Designing an antibody Fv against a stripe rust hydrophobin

How do you cover a patch of aliphatic side chains while also accommodating the charges and tyrosines beside it? That is the problem at this site on the hydrophobin of Puccinia striiformis f. sp. tritici. Burying nonpolar surface is generally favorable, but polar groups that lose their water need new partners.

Target sequence: MLRFFRLAALVLLMTSWEVAGDTYDAKTRTTYFGCHKNVDAVCSELGPAGIMQTLTWADRLHPKKRDYACHSGKHPHCCDQGRYQHISLGKPVTVVVGAIPYCTGDGQ

Starting Fv: VH: QVQLVQSGAEVKKPGASVKVSCKAFGYTFTDYLIHWVRQAPGQGLEWVGWIYTKNGVANYAQKFQGRVTMTRDTSISTAYMELSRLRSDDTAVYYCARGAKRHYALAIWGQGTMVTVSS VL: DIQMTQSPSSVSASVGDRVTIACRASESIYKFLNWYQQRPGKAPQLLIYAASDLESGVPSRFSGSGSGTDFTLTINSLQPEDFATYYCQQDFGISWTFGGGTKLEIK

Backbone model:
Amino acid sequence: MLRFFRLAALVLLMTSWEVAGDTYDAKTRTTYFGCHKNVDAVCSELGPAGIMQTLTWADRLHPKKRDYACHSGKHPHCCDQGRYQHISLGKPVTVVVGAIPYCTGDGQ
Amino acid sequence: QVQLVQSGAEVKKPGASVKVSCKAFGYTFTDYLIHWVRQAPGQGLEWVGWIYTKNGVANYAQKFQGRVTMTRDTSISTAYMELSRLRSDDTAVYYCARGAKRHYALAIWGQGTMVTVSS
Amino acid sequence: DIQMTQSPSSVSASVGDRVTIACRASESIYKFLNWYQQRPGKAPQLLIYAASDLESGVPSRFSGSGSGTDFTLTINSLQPEDFATYYCQQDFGISWTFGGGTKLEIK
Repeated sequence: MLRFFRLAALVLLMTSWEVAGDTYDAKTRTTYFGCHKNVDAVCSELGPAGIMQTLTWADRLHPKKRDYACHSGKHPHCCDQGRYQHISLGKPVTVVVGAIPYCTGDGQ
Repeated sequence: QVQLVQSGAEVKKPGASVKVSCKAFGYTFTDYLIHWVRQAPGQGLEWVGWIYTKNGVANYAQKFQGRVTMTRDTSISTAYMELSRLRSDDTAVYYCARGAKRHYALAIWGQGTMVTVSS
Repeated sequence: DIQMTQSPSSVSASVGDRVTIACRASESIYKFLNWYQQRPGKAPQLLIYAASDLESGVPSRFSGSGSGTDFTLTINSLQPEDFATYYCQQDFGISWTFGGGTKLEIK
């Protein structure tokens, strides 16, 4: 309930969950984005050595919508479904810097 | 057309250094890693390392740590690999290569540079 | 480092044959496995990426399969131009590694 009220206020800044563009809130360092169906929503963060970037699941804002958030300044990606399912295994998942394979956006 | 063009063959004495260049054409140089891969005569492929051309950060195979330096000059779209303290078993063809937009696999290769290390 | 073991190291086959080459990773690399062809005196050329995806311009007689640790390159209806050495390569780890290669001889 309380979390829903916060999300509802932020979602009002988006035009449509079907035609979602990225929206960055600098105060919370959060990027709101949408993905097409049959993809996985992923966030990336540059590692301390600048060689690798770490992948995590995006925060899904609504159970029946494809709208997501990447917190803490992480970058948003829509990735081919299943390619990064090992994120769910609890170990850090990393890829080299630059564009992330099978995903939209430019990575770190 | 997208291509990578490397510098010419080198003959070196043991203990010397060699610097091979790789000039990129037909794409935005700073969007991709440049990899270096070598092949000794009659042998398999061996990954040496990569450089991220946007910021110059490099990552080397453990075998070459301390002997290899990868650099780039973005004003002329050129990557470099320098190998120091050369030994006869560094005799190889050295390739530069680049991945693709959607995958890391090395889709574009330079023509190779033969480096011969002999007394 | 992730070790890549290729087998066989060489194979002889006739034009029209079906050839299968194996590649094994020392730990799971999911589908982060690529295949290259190298003809004598030439730079390597990408055939297959992501275990099974054909690179543009590669003939459909080439196919790849597998995930995890075990991978296979298959050449259906071998042609004379397929005489070459084939390498698998993983791009999952922090360091990249190639298999030892498989030399395909046409006979």

Everything said here about binding, structures and outcomes alike, comes from computational prediction rather than measurement. Residues are numbered sequentially along each chain, not by an antibody scheme.

At the start, the heavy chain covers target Ile51 and the stretch from Val95 to Gly98, and reaches Asp80, Pro101 and Tyr102. The light chain meets target Arg83, Tyr84 and His86 in a helical region, along with Ile51, Met52 and Tyr102. Each mutant is made from, and compared with, the baseline, meaning the best design so far.

Light-chain p.Phe92Tyr, in CDR-L3, is expected to leave affinity about the same. Either ring only grazes target His86 and Thr94, and the added hydroxyl finds no steady partner on the target. The baseline keeps phenylalanine.

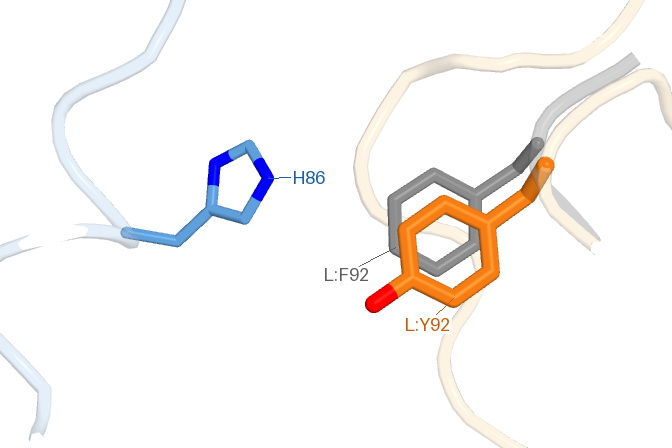
Light-chain p.Phe92Tyr near target His86, with the old side chain gray, the new one orange and the target's residues blue. Throughout, dashed lines are the polar contacts of just the one model drawn; only those that persist from model to model count as bonds in the text.

Heavy-chain p.Leu33Arg, in CDR-H1, is expected to reduce affinity sharply. Leucine rests against target Val96, whereas the mutant cannot be placed reliably on the target. A long, charged side chain is probably a poor match for this nonpolar contact.

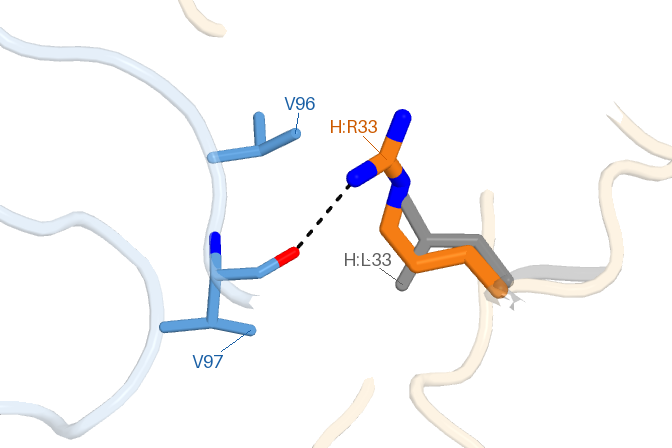
Heavy-chain p.Leu33Arg with target Val96 and Val97.

For light-chain p.Ile94Arg, in CDR-L3, expected affinity hardly moves. Both residues lie against target Ile51 and Met52. Arginine's methylene groups may stand in for isoleucine while its charge stays in water, but the swap is not kept.

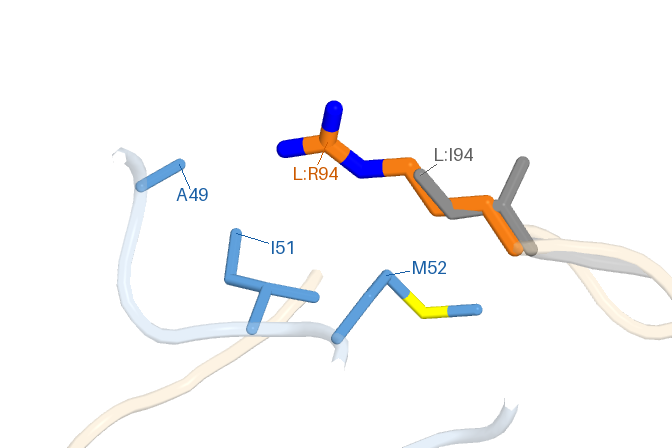
Light-chain p.Ile94Arg beside target Ala49, Ile51 and Met52.

The light-chain framework swap p.Tyr49Ser is expected to reduce affinity greatly. The original ring leans on target Tyr102, and with serine no dependable binding arrangement emerges. Serine is presumably too short to replace that contact or to support the neighboring loops.

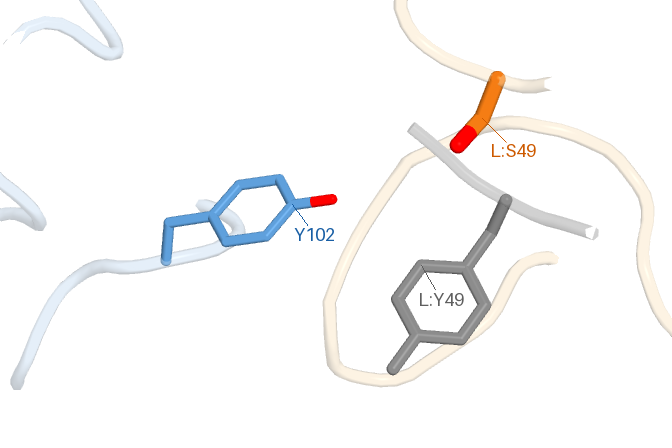
Light-chain p.Tyr49Ser with target Tyr102.

Next door in CDR-L2, light-chain p.Ala50Asp is also expected to reduce affinity steeply. Alanine's methyl group touches target Tyr102, while the mutant's placement is uncertain. Pressing a carboxylate against that ring probably costs both space and hydration.

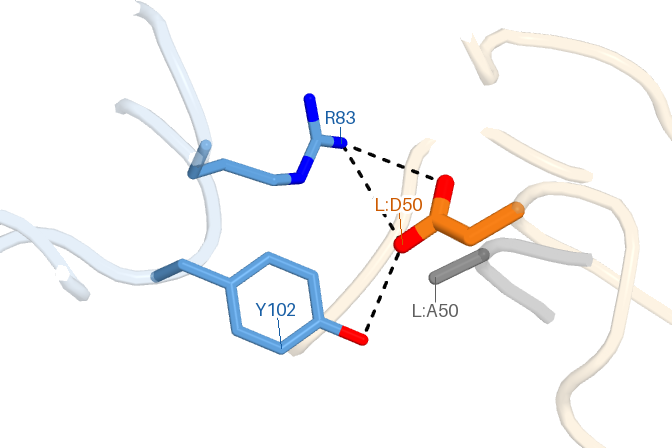
Light-chain p.Ala50Asp near target Arg83 and Tyr102.

With light-chain p.Phe32Pro, in CDR-L1, a large reduction in affinity is expected. Phenylalanine sits against target Tyr84, and the proline mutant yields no convincing complex. Proline both removes the aromatic surface and restricts the backbone, so either could be responsible.

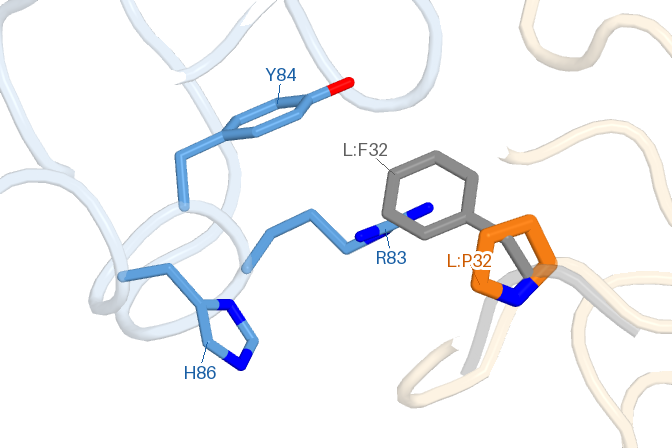
Light-chain p.Phe32Pro with target Arg83, Tyr84 and His86.

Heavy-chain p.Tyr104Ile, in CDR-H3, is expected to reduce affinity severely. Tyrosine spans target Val95, Val96 and Pro101 and hydrogen-bonds to the Val96 backbone. The mutant has no well-defined placement, which suggests that a shorter, branched hydrophobe cannot replace this combination of reach and hydrogen bonding.

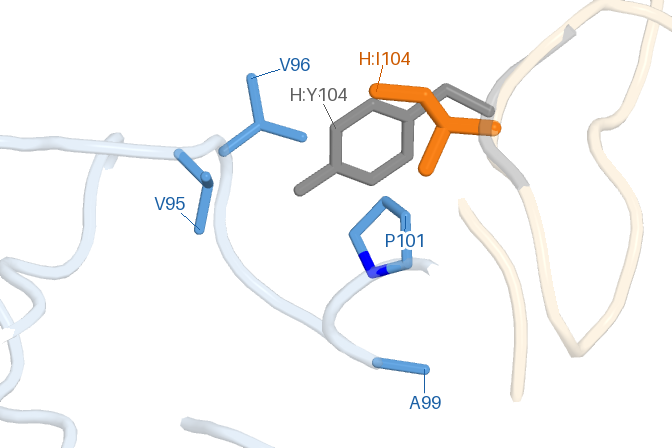
Heavy-chain p.Tyr104Ile, overlaid on the earlier design's pose, with target Val95, Val96, Ala99 and Pro101.

Back in CDR-H1, heavy-chain p.Leu33Phe is expected to reduce affinity by a wide margin. Leucine's contact with target Val96 again gives way to an unreliable complex. Since a nonpolar ring fares badly just as arginine does, size and shape seem to matter here, whatever the charge.

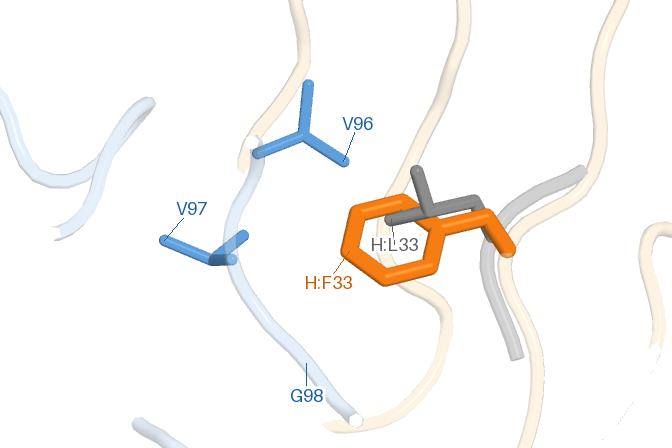
Heavy-chain p.Leu33Phe, overlaid on the earlier design's pose, with target Val96, Val97 and Gly98.

Light-chain p.Phe32Val is expected to reduce affinity heavily. The ring that meets target Tyr84 is gone, and the Fv finds no clear seat. Valine lacks proline's backbone constraint, so loss of the ring is the simplest explanation for both mutants. The baseline is still the starting Fv.

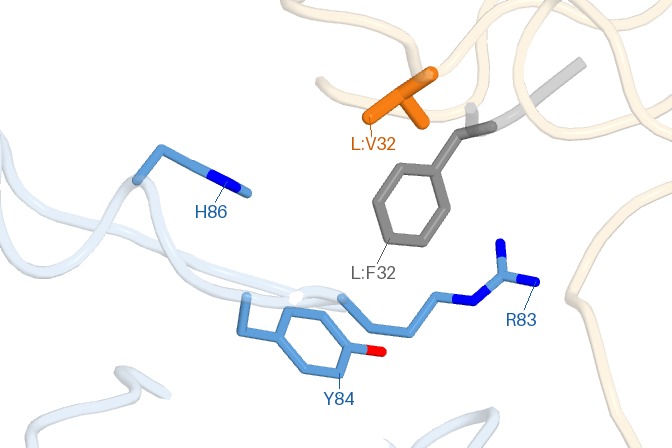
Light-chain p.Phe32Val with target Arg83, Tyr84 and His86.

Light-chain p.Lys31Trp, in CDR-L1, is expected to enhance affinity greatly. Lysine only brushes target Arg83, a like charge. Tryptophan hydrogen-bonds to the Arg83 backbone and nestles against Arg83, Tyr84 and Tyr102, so its broad indole appears to bridge the target's helical region and the Tyr102 loop. Nearby, light-chain Phe32 gains contact with target Val95, and light-chain Asp53 gains a hydrogen bond to target Tyr102. This mutant becomes the baseline.

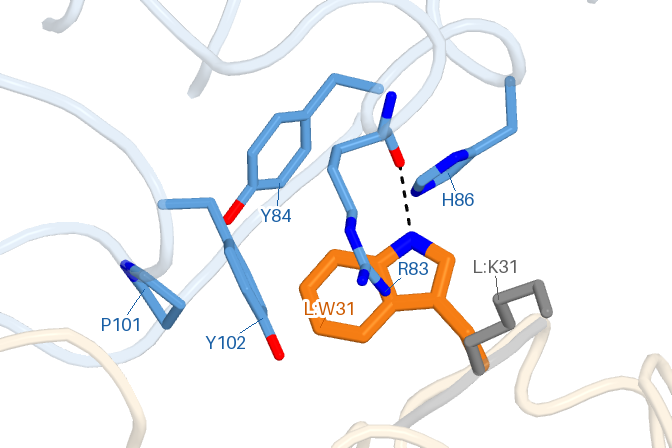
Light-chain p.Lys31Trp with target Arg83, Tyr84, His86, Pro101 and Tyr102.

At the same position, light-chain p.Trp31Asp is expected to reduce affinity strongly. Aspartate forms a salt bridge with target Arg83 but gives up the indole's packing and backbone hydrogen bond. Light-chain Phe32 trades target Val95 for His86, and light-chain Ala50 and Asp53 lose their contacts with target Tyr102. Charge pairing apparently cannot repay those losses.

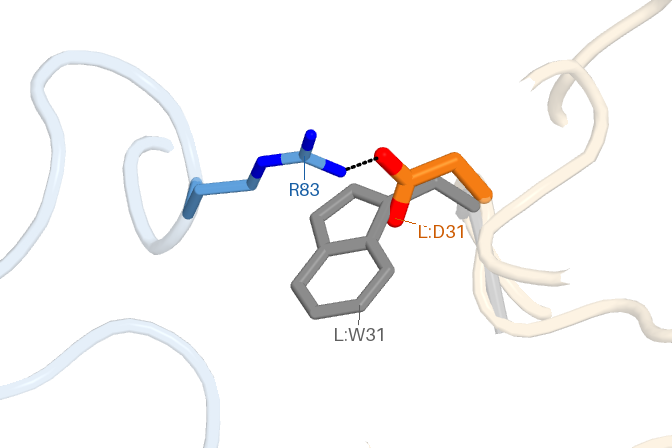
Light-chain p.Trp31Asp near target Arg83, with the old binder overlaid on the new pose.

Heavy-chain p.Val57Leu, in CDR-H2, brings no appreciable change in expected affinity. Valine skims target Ala49, Gly50 and Ile51, and the longer leucine settles onto Gly50 and Ile51. Closer contact with this loop seems to be worth little, and valine stays.

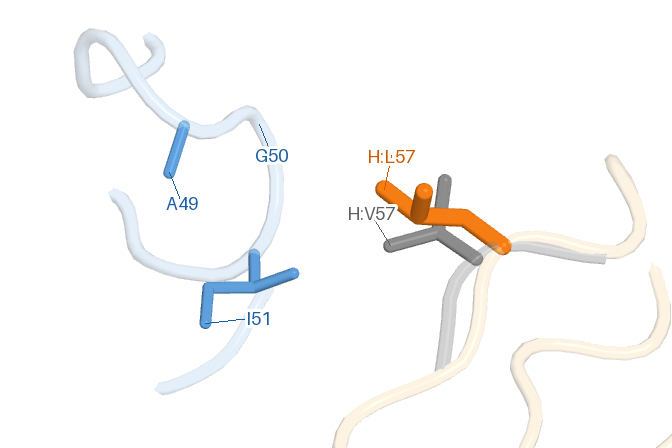
Heavy-chain p.Val57Leu beside target Ala49, Gly50 and Ile51.

From light-chain p.Trp31Ala, expect a major reduction in affinity. Alanine makes no lasting contact with the target. Light-chain Phe32 shifts from target Val95 to Tyr84 and His86, and light-chain Asp53 loses its hydrogen bond to target Tyr102. This suggests that tryptophan contributes much more than simple removal of the original lysine's charge.

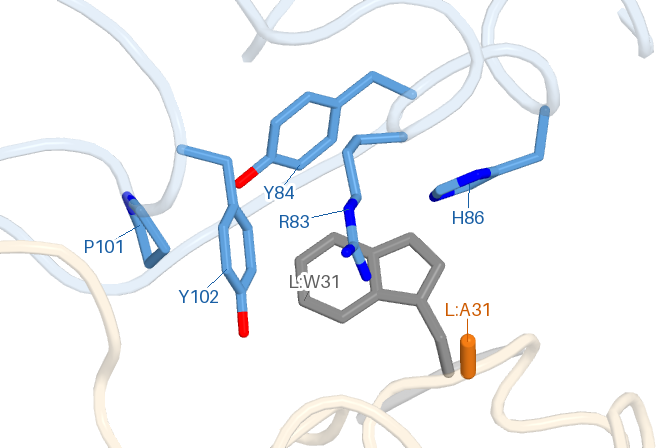
Light-chain p.Trp31Ala with target Arg83, Tyr84, His86, Pro101 and Tyr102.

Light-chain p.Trp31Tyr is likewise expected to reduce affinity sharply. Tyrosine keeps both the backbone hydrogen bond and the packing at target Arg83, but not the packing on Tyr84 and Tyr102. Light-chain Phe32 again moves from target Val95 to His86. The indole's wider reach looks like the important feature, and tryptophan remains in the baseline.

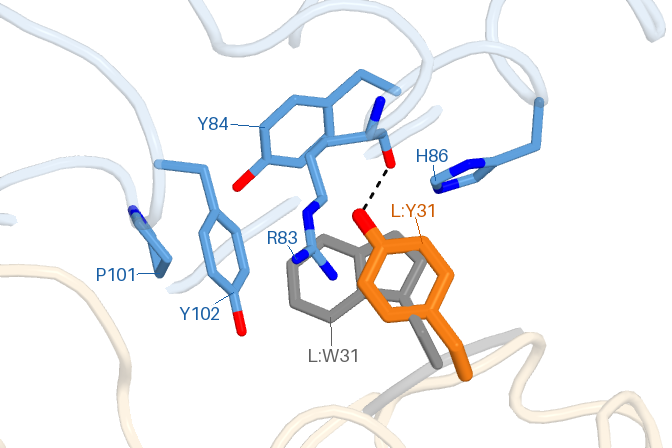
Light-chain p.Trp31Tyr with target Arg83, Tyr84, His86, Pro101 and Tyr102.

In CDR-H3, heavy-chain p.Arg102Leu is expected to reduce affinity. Arginine forms a salt bridge with target Asp80, lies along target Tyr102 and shares a backbone-to-backbone hydrogen bond with it. Leucine makes only glancing contact with target Pro101 and Tyr102. Because the backbone bond disappears too, the arginine side chain may help hold the loop in position.

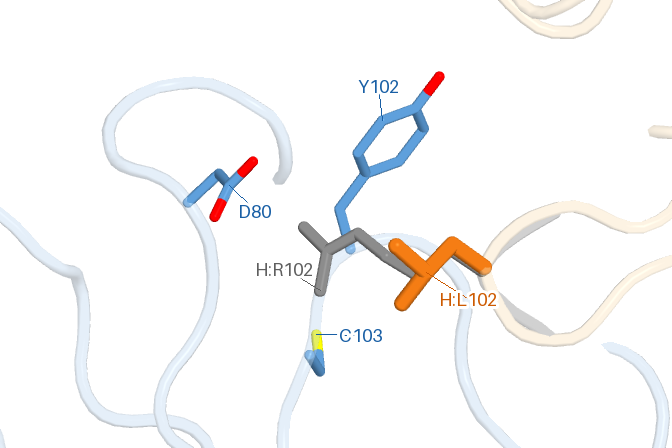
Heavy-chain p.Arg102Leu with target Asp80, Tyr102 and Cys103.

One residue along, heavy-chain p.His103Tyr is expected to be roughly neutral for affinity. Both rings scarcely reach target Pro101, so this position seems to contribute little directly, although its neighbors are closely engaged. Histidine is retained.

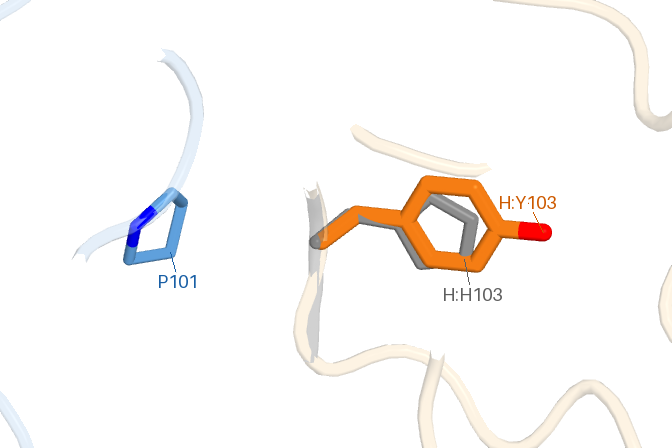
Heavy-chain p.His103Tyr near target Pro101.

With heavy-chain p.Trp50Tyr, in CDR-H2, reduced affinity is expected. Tryptophan covers target Ile51, Val96 and Val97. Tyrosine adds a hydrogen bond to the Ile51 backbone but packs only against Val96. On such a greasy patch, the new bond probably does not make up for the lost coverage.

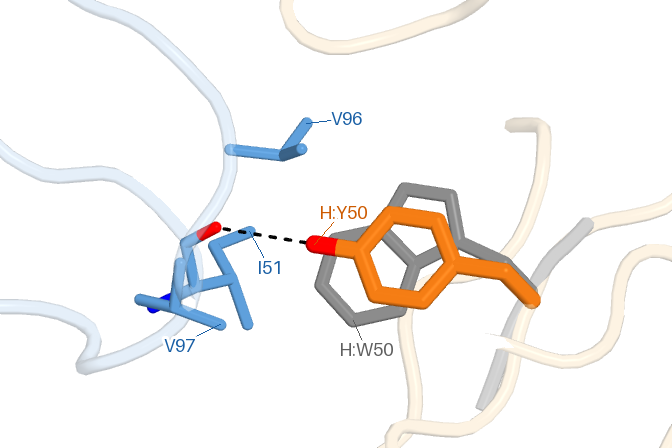
Heavy-chain p.Trp50Tyr with target Ile51, Val96 and Val97.

Heavy-chain p.Leu106Phe, in CDR-H3, is expected to enhance affinity and becomes the baseline. Neither side chain touches the target consistently, so the contacts do not explain the gain. Better support of the loop is possible, but that is conjecture.

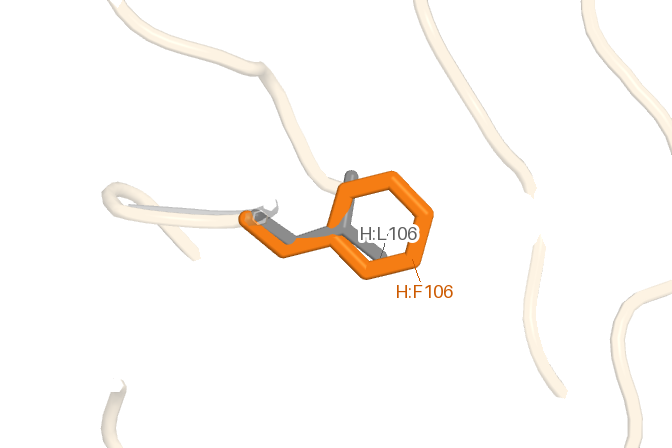
Heavy-chain p.Leu106Phe, with no target residue close enough to be drawn.

The best design overall combines light-chain p.Lys31Trp / heavy-chain p.Leu106Phe. The pair is expected to enhance affinity greatly over the starting Fv, and the interface is predicted with confidence.

Final Fv: VH: QVQLVQSGAEVKKPGASVKVSCKAFGYTFTDYLIHWVRQAPGQGLEWVGWIYTKNGVANYAQKFQGRVTMTRDTSISTAYMELSRLRSDDTAVYYCARGAKRHYAFAIWGQGTMVTVSS VL: DIQMTQSPSSVSASVGDRVTIACRASESIYWFLNWYQQRPGKAPQLLIYAASDLESGVPSRFSGSGSGTDFTLTINSLQPEDFATYYCQQDFGISWTFGGGTKLEIK

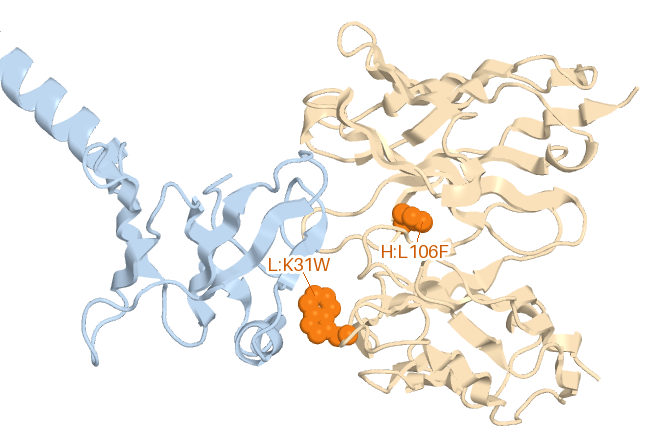
The whole final complex, with the target pale blue, the binder pale orange and side chains that differ from the start as orange spheres.

So what does this target want? On the light-chain side, the predictions favor tryptophan at position 31, which in the final model touches target Arg83, Tyr84, Pro101 and Tyr102 and hydrogen-bonds to the Arg83 backbone. They also favor an aromatic ring at light-chain 32, now against target Val95, and a small, uncharged residue at light-chain 50, against target Tyr102. Light-chain Tyr49 is worth keeping, although its early contact with target Tyr102 is not a steady feature of the final model.

On the heavy-chain side, the predictions favor close nonpolar coverage around target Val96: leucine at 33, a broad indole at 50, and tyrosine at 104 with its hydrogen bond to the target backbone. Phenylalanine is preferred at heavy-chain 106, apparently for indirect reasons. Heavy-chain Arg102 supplies a partner for target Asp80, and light-chain Asp53 does the same for target Arg83, although no swap tests the latter.

The predictions argue against shrinking the contacting aromatics, putting extra bulk or charge at heavy-chain 33 or light-chain 50, and trading broad packing for a lone salt bridge or hydrogen bond. Light-chain 92 and 94 and heavy-chain 57 and 103 tolerate the swaps tried, with no expected gain in affinity.